Point mutations in a nanobody against a bacterial ABM domain-containing protein

The target is a bacterial ABM domain-containing protein: MNMTTLLYAEIRLKADMKDEFLDLVNSPEGFPITKSKPGFISAETAISTDESGQNTFHLWEKWEKMEDFENYMQDPNRNPECEFMQKWGSTMDGPPKMIFPELLDL

The starting nanobody, numbered sequentially along its chain, is: QVQLVETGGGLVQPGGSLRLSCTASGFDVKDGFMTWYRQAPGKQRELVAVIRTGNGNTNYTDSVRGRFTISRDNTKNMVYLQMNSLKPEDTAVYYCNVFGWPSWGQGTQVTVSS

Computed backbone of the complex, before any changes:
Amino acid sequence: MNMTTLLYAEIRLKADMKDEFLDLVNSPEGFPITKSKPGFISAETAISTDESGQNTFHLWEKWEKMEDFENYMQDPNRNPECEFMQKWGSTMDGPPKMIFPELLDL
Amino acid sequence: QVQLVETGGGLVQPGGSLRLSCTASGFDVKDGFMTWYRQAPGKQRELVAVIRTGNGNTNYTDSVRGRFTISRDNTKNMVYLQMNSLKPEDTAVYYCNVFGWPSWGQGTQVTVSS
Repeated sequence: MNMTTLLYAEIRLKADMKDEFLDLVNSPEGFPITKSKPGFISAETAISTDESGQNTFHLWEKWEKMEDFENYMQDPNRNPECEFMQKWGSTMDGPPKMIFPELLDL
Repeated sequence: QVQLVETGGGLVQPGGSLRLSCTASGFDVKDGFMTWYRQAPGKQRELVAVIRTGNGNTNYTDSVRGRFTISRDNTKNMVYLQMNSLKPEDTAVYYCNVFGWPSWGQGTQVTVSS
């Protein structure tokens, strides 16, 4: 099948929304759902803050294969109209940036 | 402000073709994981196709694989869905979206009927 999928995402946060964003990530509908999905391997998360005070959430995830991530995208709690996504999106300063770098063995 | 506007739907006969367009504003499609969904009457919205707009890699649900092609033009901030060999079961409202964003546009109606 396919090689391990690595994704990197970054999400710019609205002013003063860092705590609400992180509360939602930690809620039962947030990251716990992601971690429960078939094929999820691991994630690393971080916050950076620029000189203007804007916070950016950084996320690296590994999945067994791209298909597993695509199945996760279809979870009802990731439907754009669901309550969780409405609340979570309201904390964001635009859509997530997402890239799928080639995982290297260096 | 983020907006996604779908166009290009219409009425076609079985076997026909349509090309849908998605115009994005308020963010760069090159930075997103862009998608097409469809919703048939009485059904839940279903994922149809995805494109990782940075490198152009694509995937499709089985029912459309080989008939539909998702593509993008990052310089025009657009995503497309070329639909060939259309069948009555492809009748739906088609929506584009960017993963992680909580809003749908109005969509564009595709009707496949003889």

All structures and changes in binding come from computation, not from measurement.

Round 1 introduces P102S in CDR3, and computed binding is essentially unchanged. Pro102 rests against the target's helical Met85, Gln86 and Gly89 and hydrogen bonds to Gln86 through its backbone. Serine keeps only the Gln86 interactions, suggesting that the rest is dispensable. The starting design remains the reference, the best design so far.

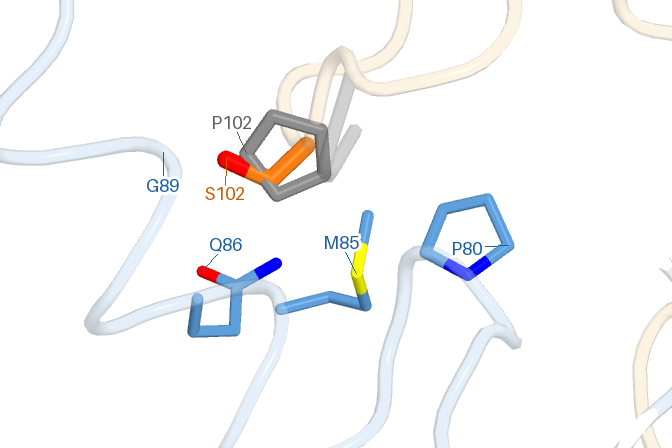
P102S, with the old side chain in gray, the new one in orange and target residues Pro80, Met85, Gln86 and Gly89 in blue. Dashes in these pictures mark polar contacts in a single prediction; the discussion ignores those that don't recur across predictions.

In round 2, the CDR2 mutation R52N leaves predicted affinity about where it was. Arg52 lies against target Met66 and Phe100, whereas the shorter asparagine reaches only Phe100. Binder Phe33 and Pro102 also lose target Phe69 and Met85, respectively, at no evident cost. The reference keeps arginine.

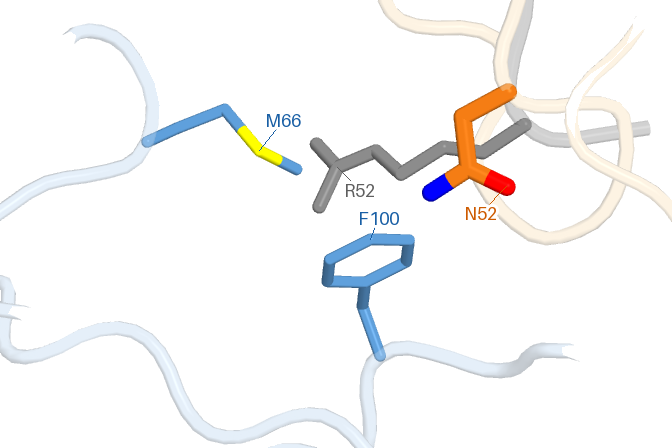
R52N beside target Met66 and Phe100.

N59H, also in CDR2, comes out level in the prediction in round 3 and is not kept. Like asparagine, histidine touches and hydrogen bonds to target Glu70, so either polar side chain seems to serve. New contacts between binder Thr53 and target Met98 bring no net gain.

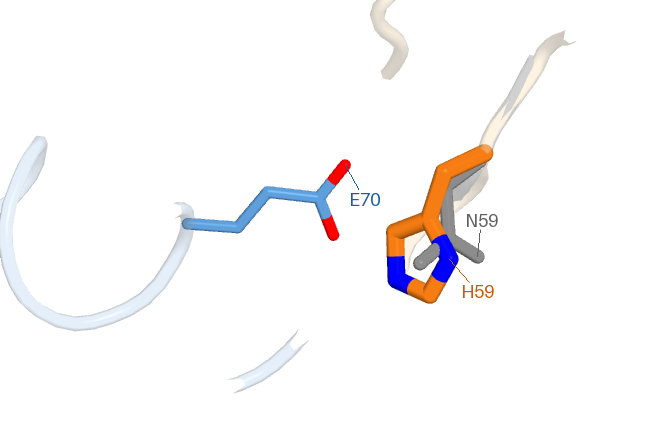
N59H beside target Glu70.

Round 4 tests T53P in CDR2, and computed binding goes up. Thr53 has no consistent partner in the reference, while proline settles against target Met98 and Phe100, although binder Phe99 gives up its own contact with Met98. The nonpolar ring plausibly suits this hydrophobic patch and may also stiffen the loop. The Pro53 design becomes the reference.

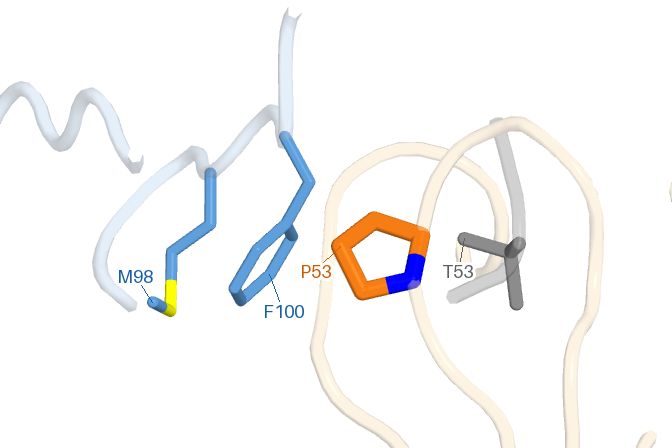
T53P with target Met98 and Phe100.

With D31S in CDR1, round 5 shows no real change in predicted affinity. Both residues lie against target Lys97 and form a backbone-to-backbone hydrogen bond with target Met98. The negative charge therefore seems unnecessary, despite the neighboring lysine. Asp31 stays in the reference.

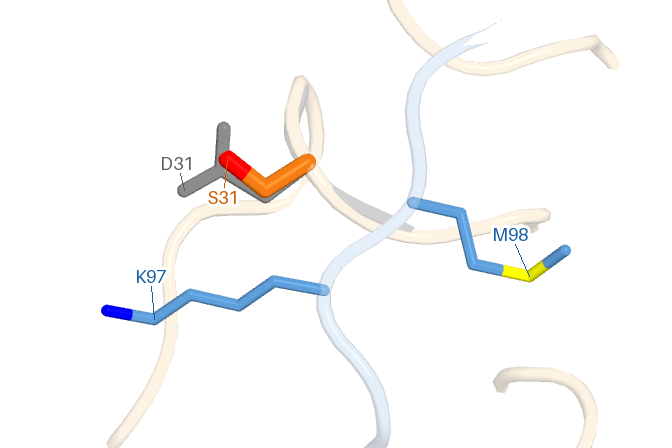
D31S next to target Lys97 and Met98.

Round 6 makes the CDR1 mutation F33T, and computed binding holds steady. Phe33 spans target Met66, Phe69, Met73, Met98 and Phe100, but the small threonine reaches only Met73. The contacts do not explain why losing so much hydrophobic packing is tolerated. The mutation is not carried forward.

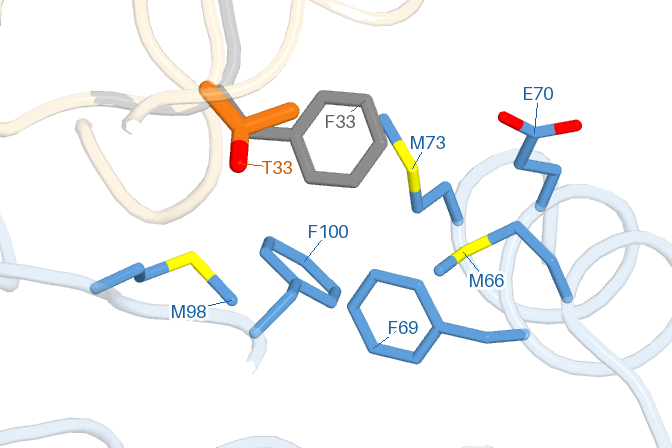
F33T among target Met66, Phe69, Met73, Met98 and Phe100.

In round 7, P53V comes out far behind in the prediction. Valine only grazes target Met98 and Ile99, where proline sits against Met98 and Phe100. Binder Phe33 also loses target Met98, and binder Asn59 no longer rests against target Glu70. Hydrophobicity alone appears insufficient here, and proline's shape or backbone constraint probably matters. The reference retains Pro53.

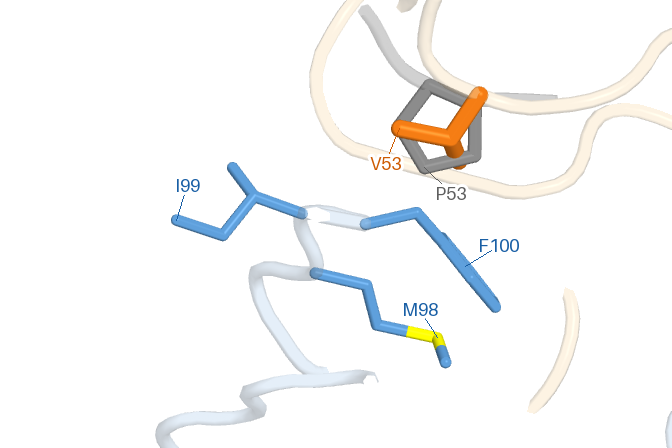
P53V with target Met98, Ile99 and Phe100.

Predicted affinity is about the same with F33Y in round 8. Tyrosine preserves most of the ring's contacts, loses target Met98 and adds a hydrogen bond to target Glu70. The gain and loss may offset each other, and Phe33 is retained.

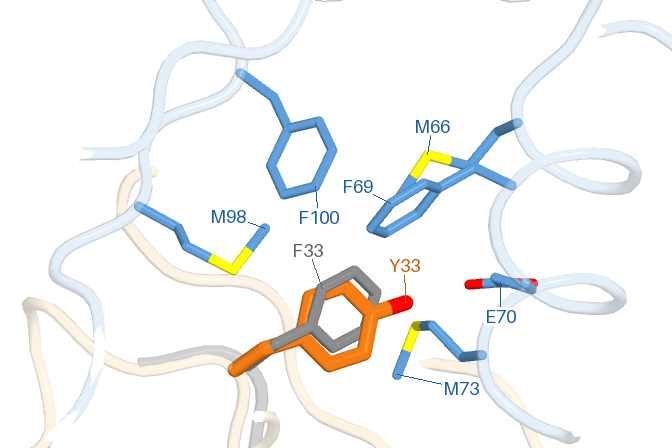
F33Y among target Met66, Phe69, Glu70, Met73, Met98 and Phe100.

Round 9 introduces N57R in CDR2, and predicted affinity is higher. Asn57 makes no lasting contact, whereas the longer arginine lies along target Met66 and forms a salt bridge with Glu70 on the same helix. Elsewhere, binder Tyr37 meets target Pro80, and binder Leu47 and Val50 meet target Met73. The charge pairing and the closer fit around it probably both contribute. The reference now carries T53P/N57R.

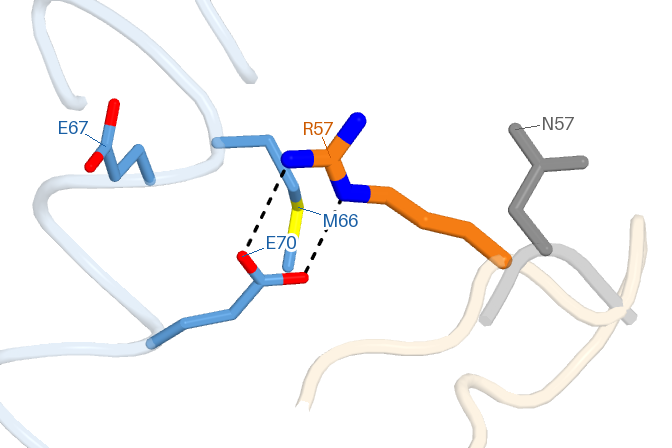
N57R near target Met66, Glu67 and Glu70.

Computed binding goes down in round 10 with the CDR3 mutation F99R. Phe99 sits among target Phe69, Tyr72, Met73 and Arg78, and arginine replaces that packing with hydrogen bonds to the backbone of Met73 and Arg78. Binder Leu47 loses target Met73 and Gln74, and binder Val50 also loses Met73. A charged group seems a poor substitute for a ring in this largely nonpolar site, and the mutation is dropped.

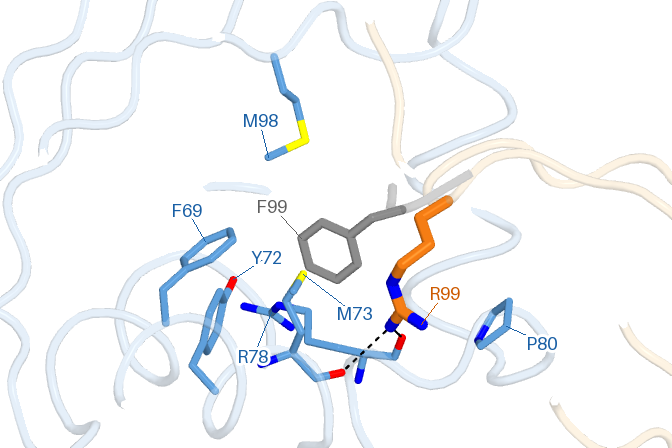
F99R among target Phe69, Tyr72, Met73 and Arg78.

Round 11 tests the adjacent V98P, and predicted affinity is much lower. Either residue touches target Pro95, so the local contact does not explain the drop. Further off, binder Phe33 loses target Met66 and binder Leu47 loses target Met73 and Gln74, while binder Phe99 regains target Met98. Proline may distort the base of CDR3 and shift how the nanobody sits. Val98 stays.

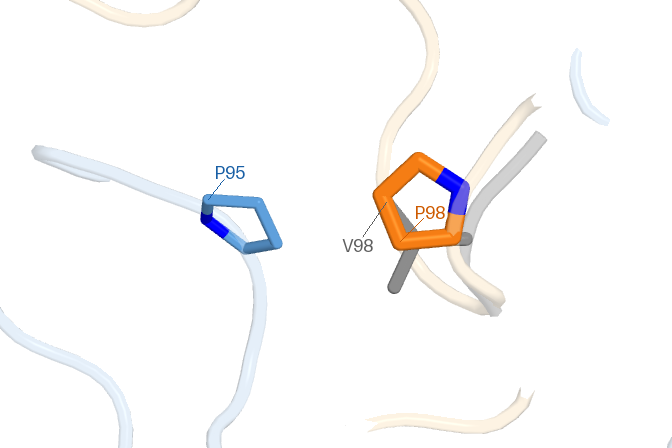
V98P beside target Pro95.

In round 12, D31I in CDR1 comes out behind in the prediction and is discarded. Isoleucine keeps the contact with target Lys97 and the backbone bond to target Met98. However, binder Arg57 loses its salt bridge to target Glu70, and binder Leu47 and Val50 part from target Met73. Since serine was tolerated here, the bulky, branched nonpolar side chain is a likelier cause than the missing charge.

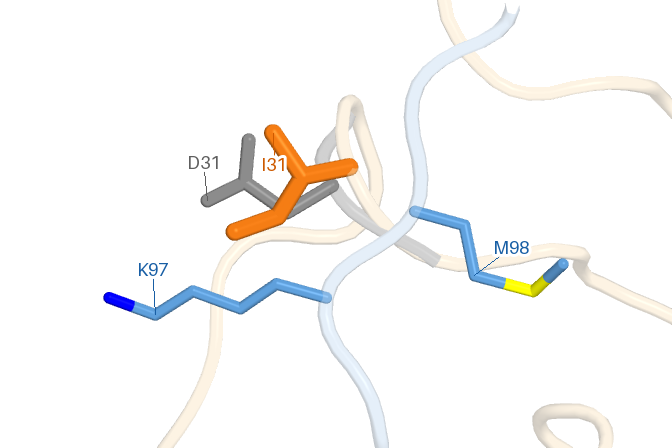
D31I next to target Lys97 and Met98.

P102L in CDR3 sends computed binding sharply down in round 13. Leucine touches target Gly89 and Ser90 but loses Met85 and Gln86, including the hydrogen bond. Binder Phe99 gains target Met98, while binder Phe33 loses target Met66 and binder Leu47 and Val50 lose target Met73. Serine kept the Gln86 bond at no cost, so leucine is probably too large to seat the loop against this helix. The reference keeps Pro102.

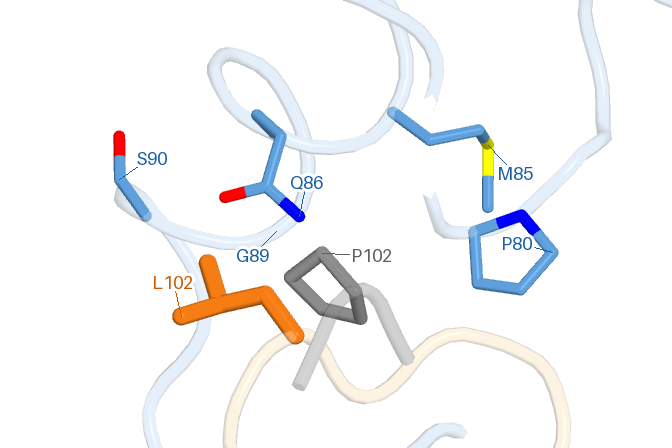
P102L with target Met85, Gln86, Gly89 and Ser90.

Round 14 makes F99P, and predicted affinity is far lower. Proline merely brushes target Pro96, vacating the site formed by Phe69, Tyr72, Met73 and Arg78. Binder Phe33 again loses target Met66, and binder Leu47 and Val50 lose target Met73. A new salt bridge from binder Arg52 to target Glu70 does not compensate. Together with F99R, this suggests that the aromatic packing matters, with proline perhaps also straining CDR3. Phe99 is retained.

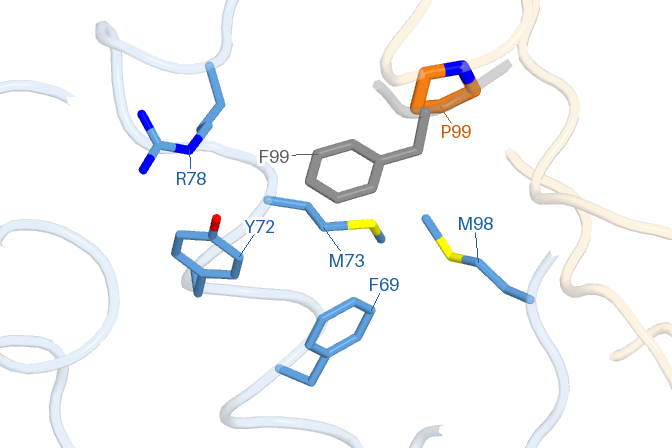
F99P among target Phe69, Tyr72, Met73 and Arg78.

In round 15, F33Y is repeated with Arg57 present and again comes out level in the prediction. Tyrosine now covers the same target residues as phenylalanine, without the earlier bond to Glu70. Binder Leu47 and Phe99 lose target Met73 and Phe69, respectively. The hydroxyl offers no apparent advantage in either background, and the reference is unchanged.

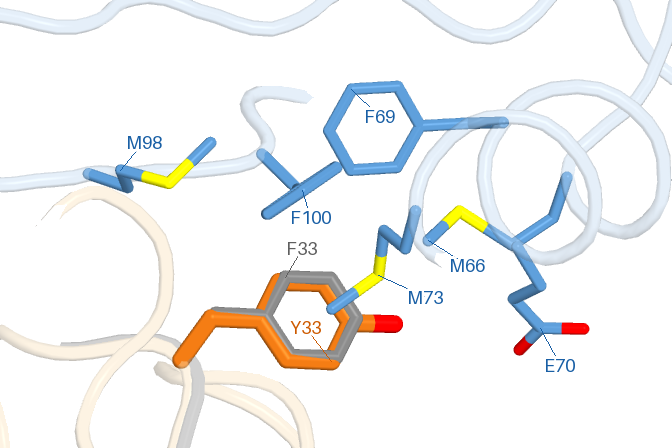
F33Y with target Met66, Phe69, Glu70, Met73, Met98 and Phe100.

Round 16 introduces G100R in CDR3, and computed binding goes down steeply. Glycine only skims target Met85, Met92 and Pro96. Arginine forms a salt bridge with target Glu61, hydrogen bonds to Tyr72 and lies against Trp88 and Pro96. Meanwhile, binder Leu47 and Val50 lose target Met73, and binder Arg57 loses target Met66. Making room for the long side chain may displace the rest of the interface, outweighing the new contacts. The mutation is not kept.

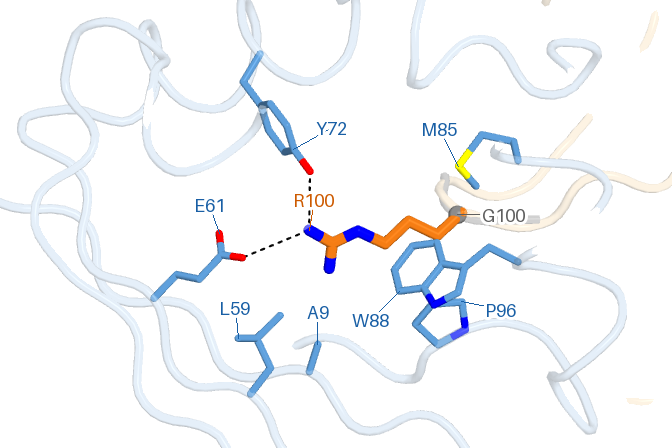
G100R among target Glu61, Tyr72, Met85, Trp88 and Pro96.

The best design overall is T53P/N57R, with much higher predicted affinity than the start and a confidently modelled interface. Its sequence is: QVQLVETGGGLVQPGGSLRLSCTASGFDVKDGFMTWYRQAPGKQRELVAVIRPGNGRTNYTDSVRGRFTISRDNTKNMVYLQMNSLKPEDTAVYYCNVFGWPSWGQGTQVTVSS

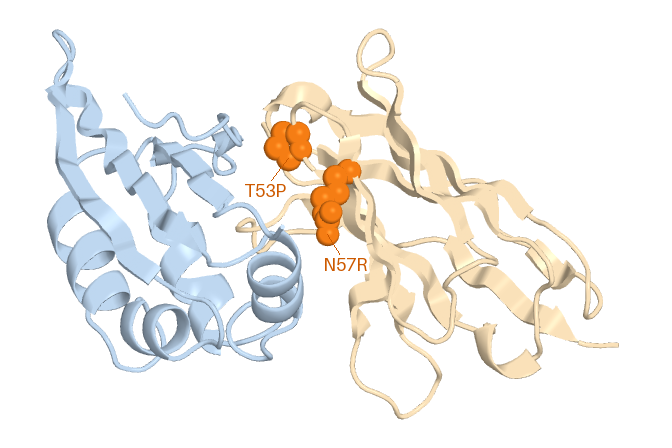
The final complex, with the target in pale blue, the binder in pale orange and the T53P/N57R side chains as orange spheres.

Against this target, the predictions favor a binder that covers the hydrophobic surface around Met66, Met73, Met98 and Phe100 and pairs with the nearby Glu70. In the binder's CDR2, this means proline at 53 against target Met98 and Phe100, and a long, positive side chain at 57 reaching target Glu70. In CDR3, it means an aromatic ring at 99, flanked by valine at 98 and glycine at 100, and a compact residue at 102 that preserves the backbone bond to target Gln86. Binder position 31, which bonds to the backbone of target Met98, fares best when small and polar.

Binder positions 33, 52 and 59 tolerate the mutations tried without gaining from them. Framework contacts, such as the salt bridge from Arg45 to target Glu81, are present but untested. The predictions disfavor valine at 53, proline at 98 or 99, arginine at 99 or 100, and bulky aliphatic residues at 31 or 102, even where such a mutation makes new contacts of its own.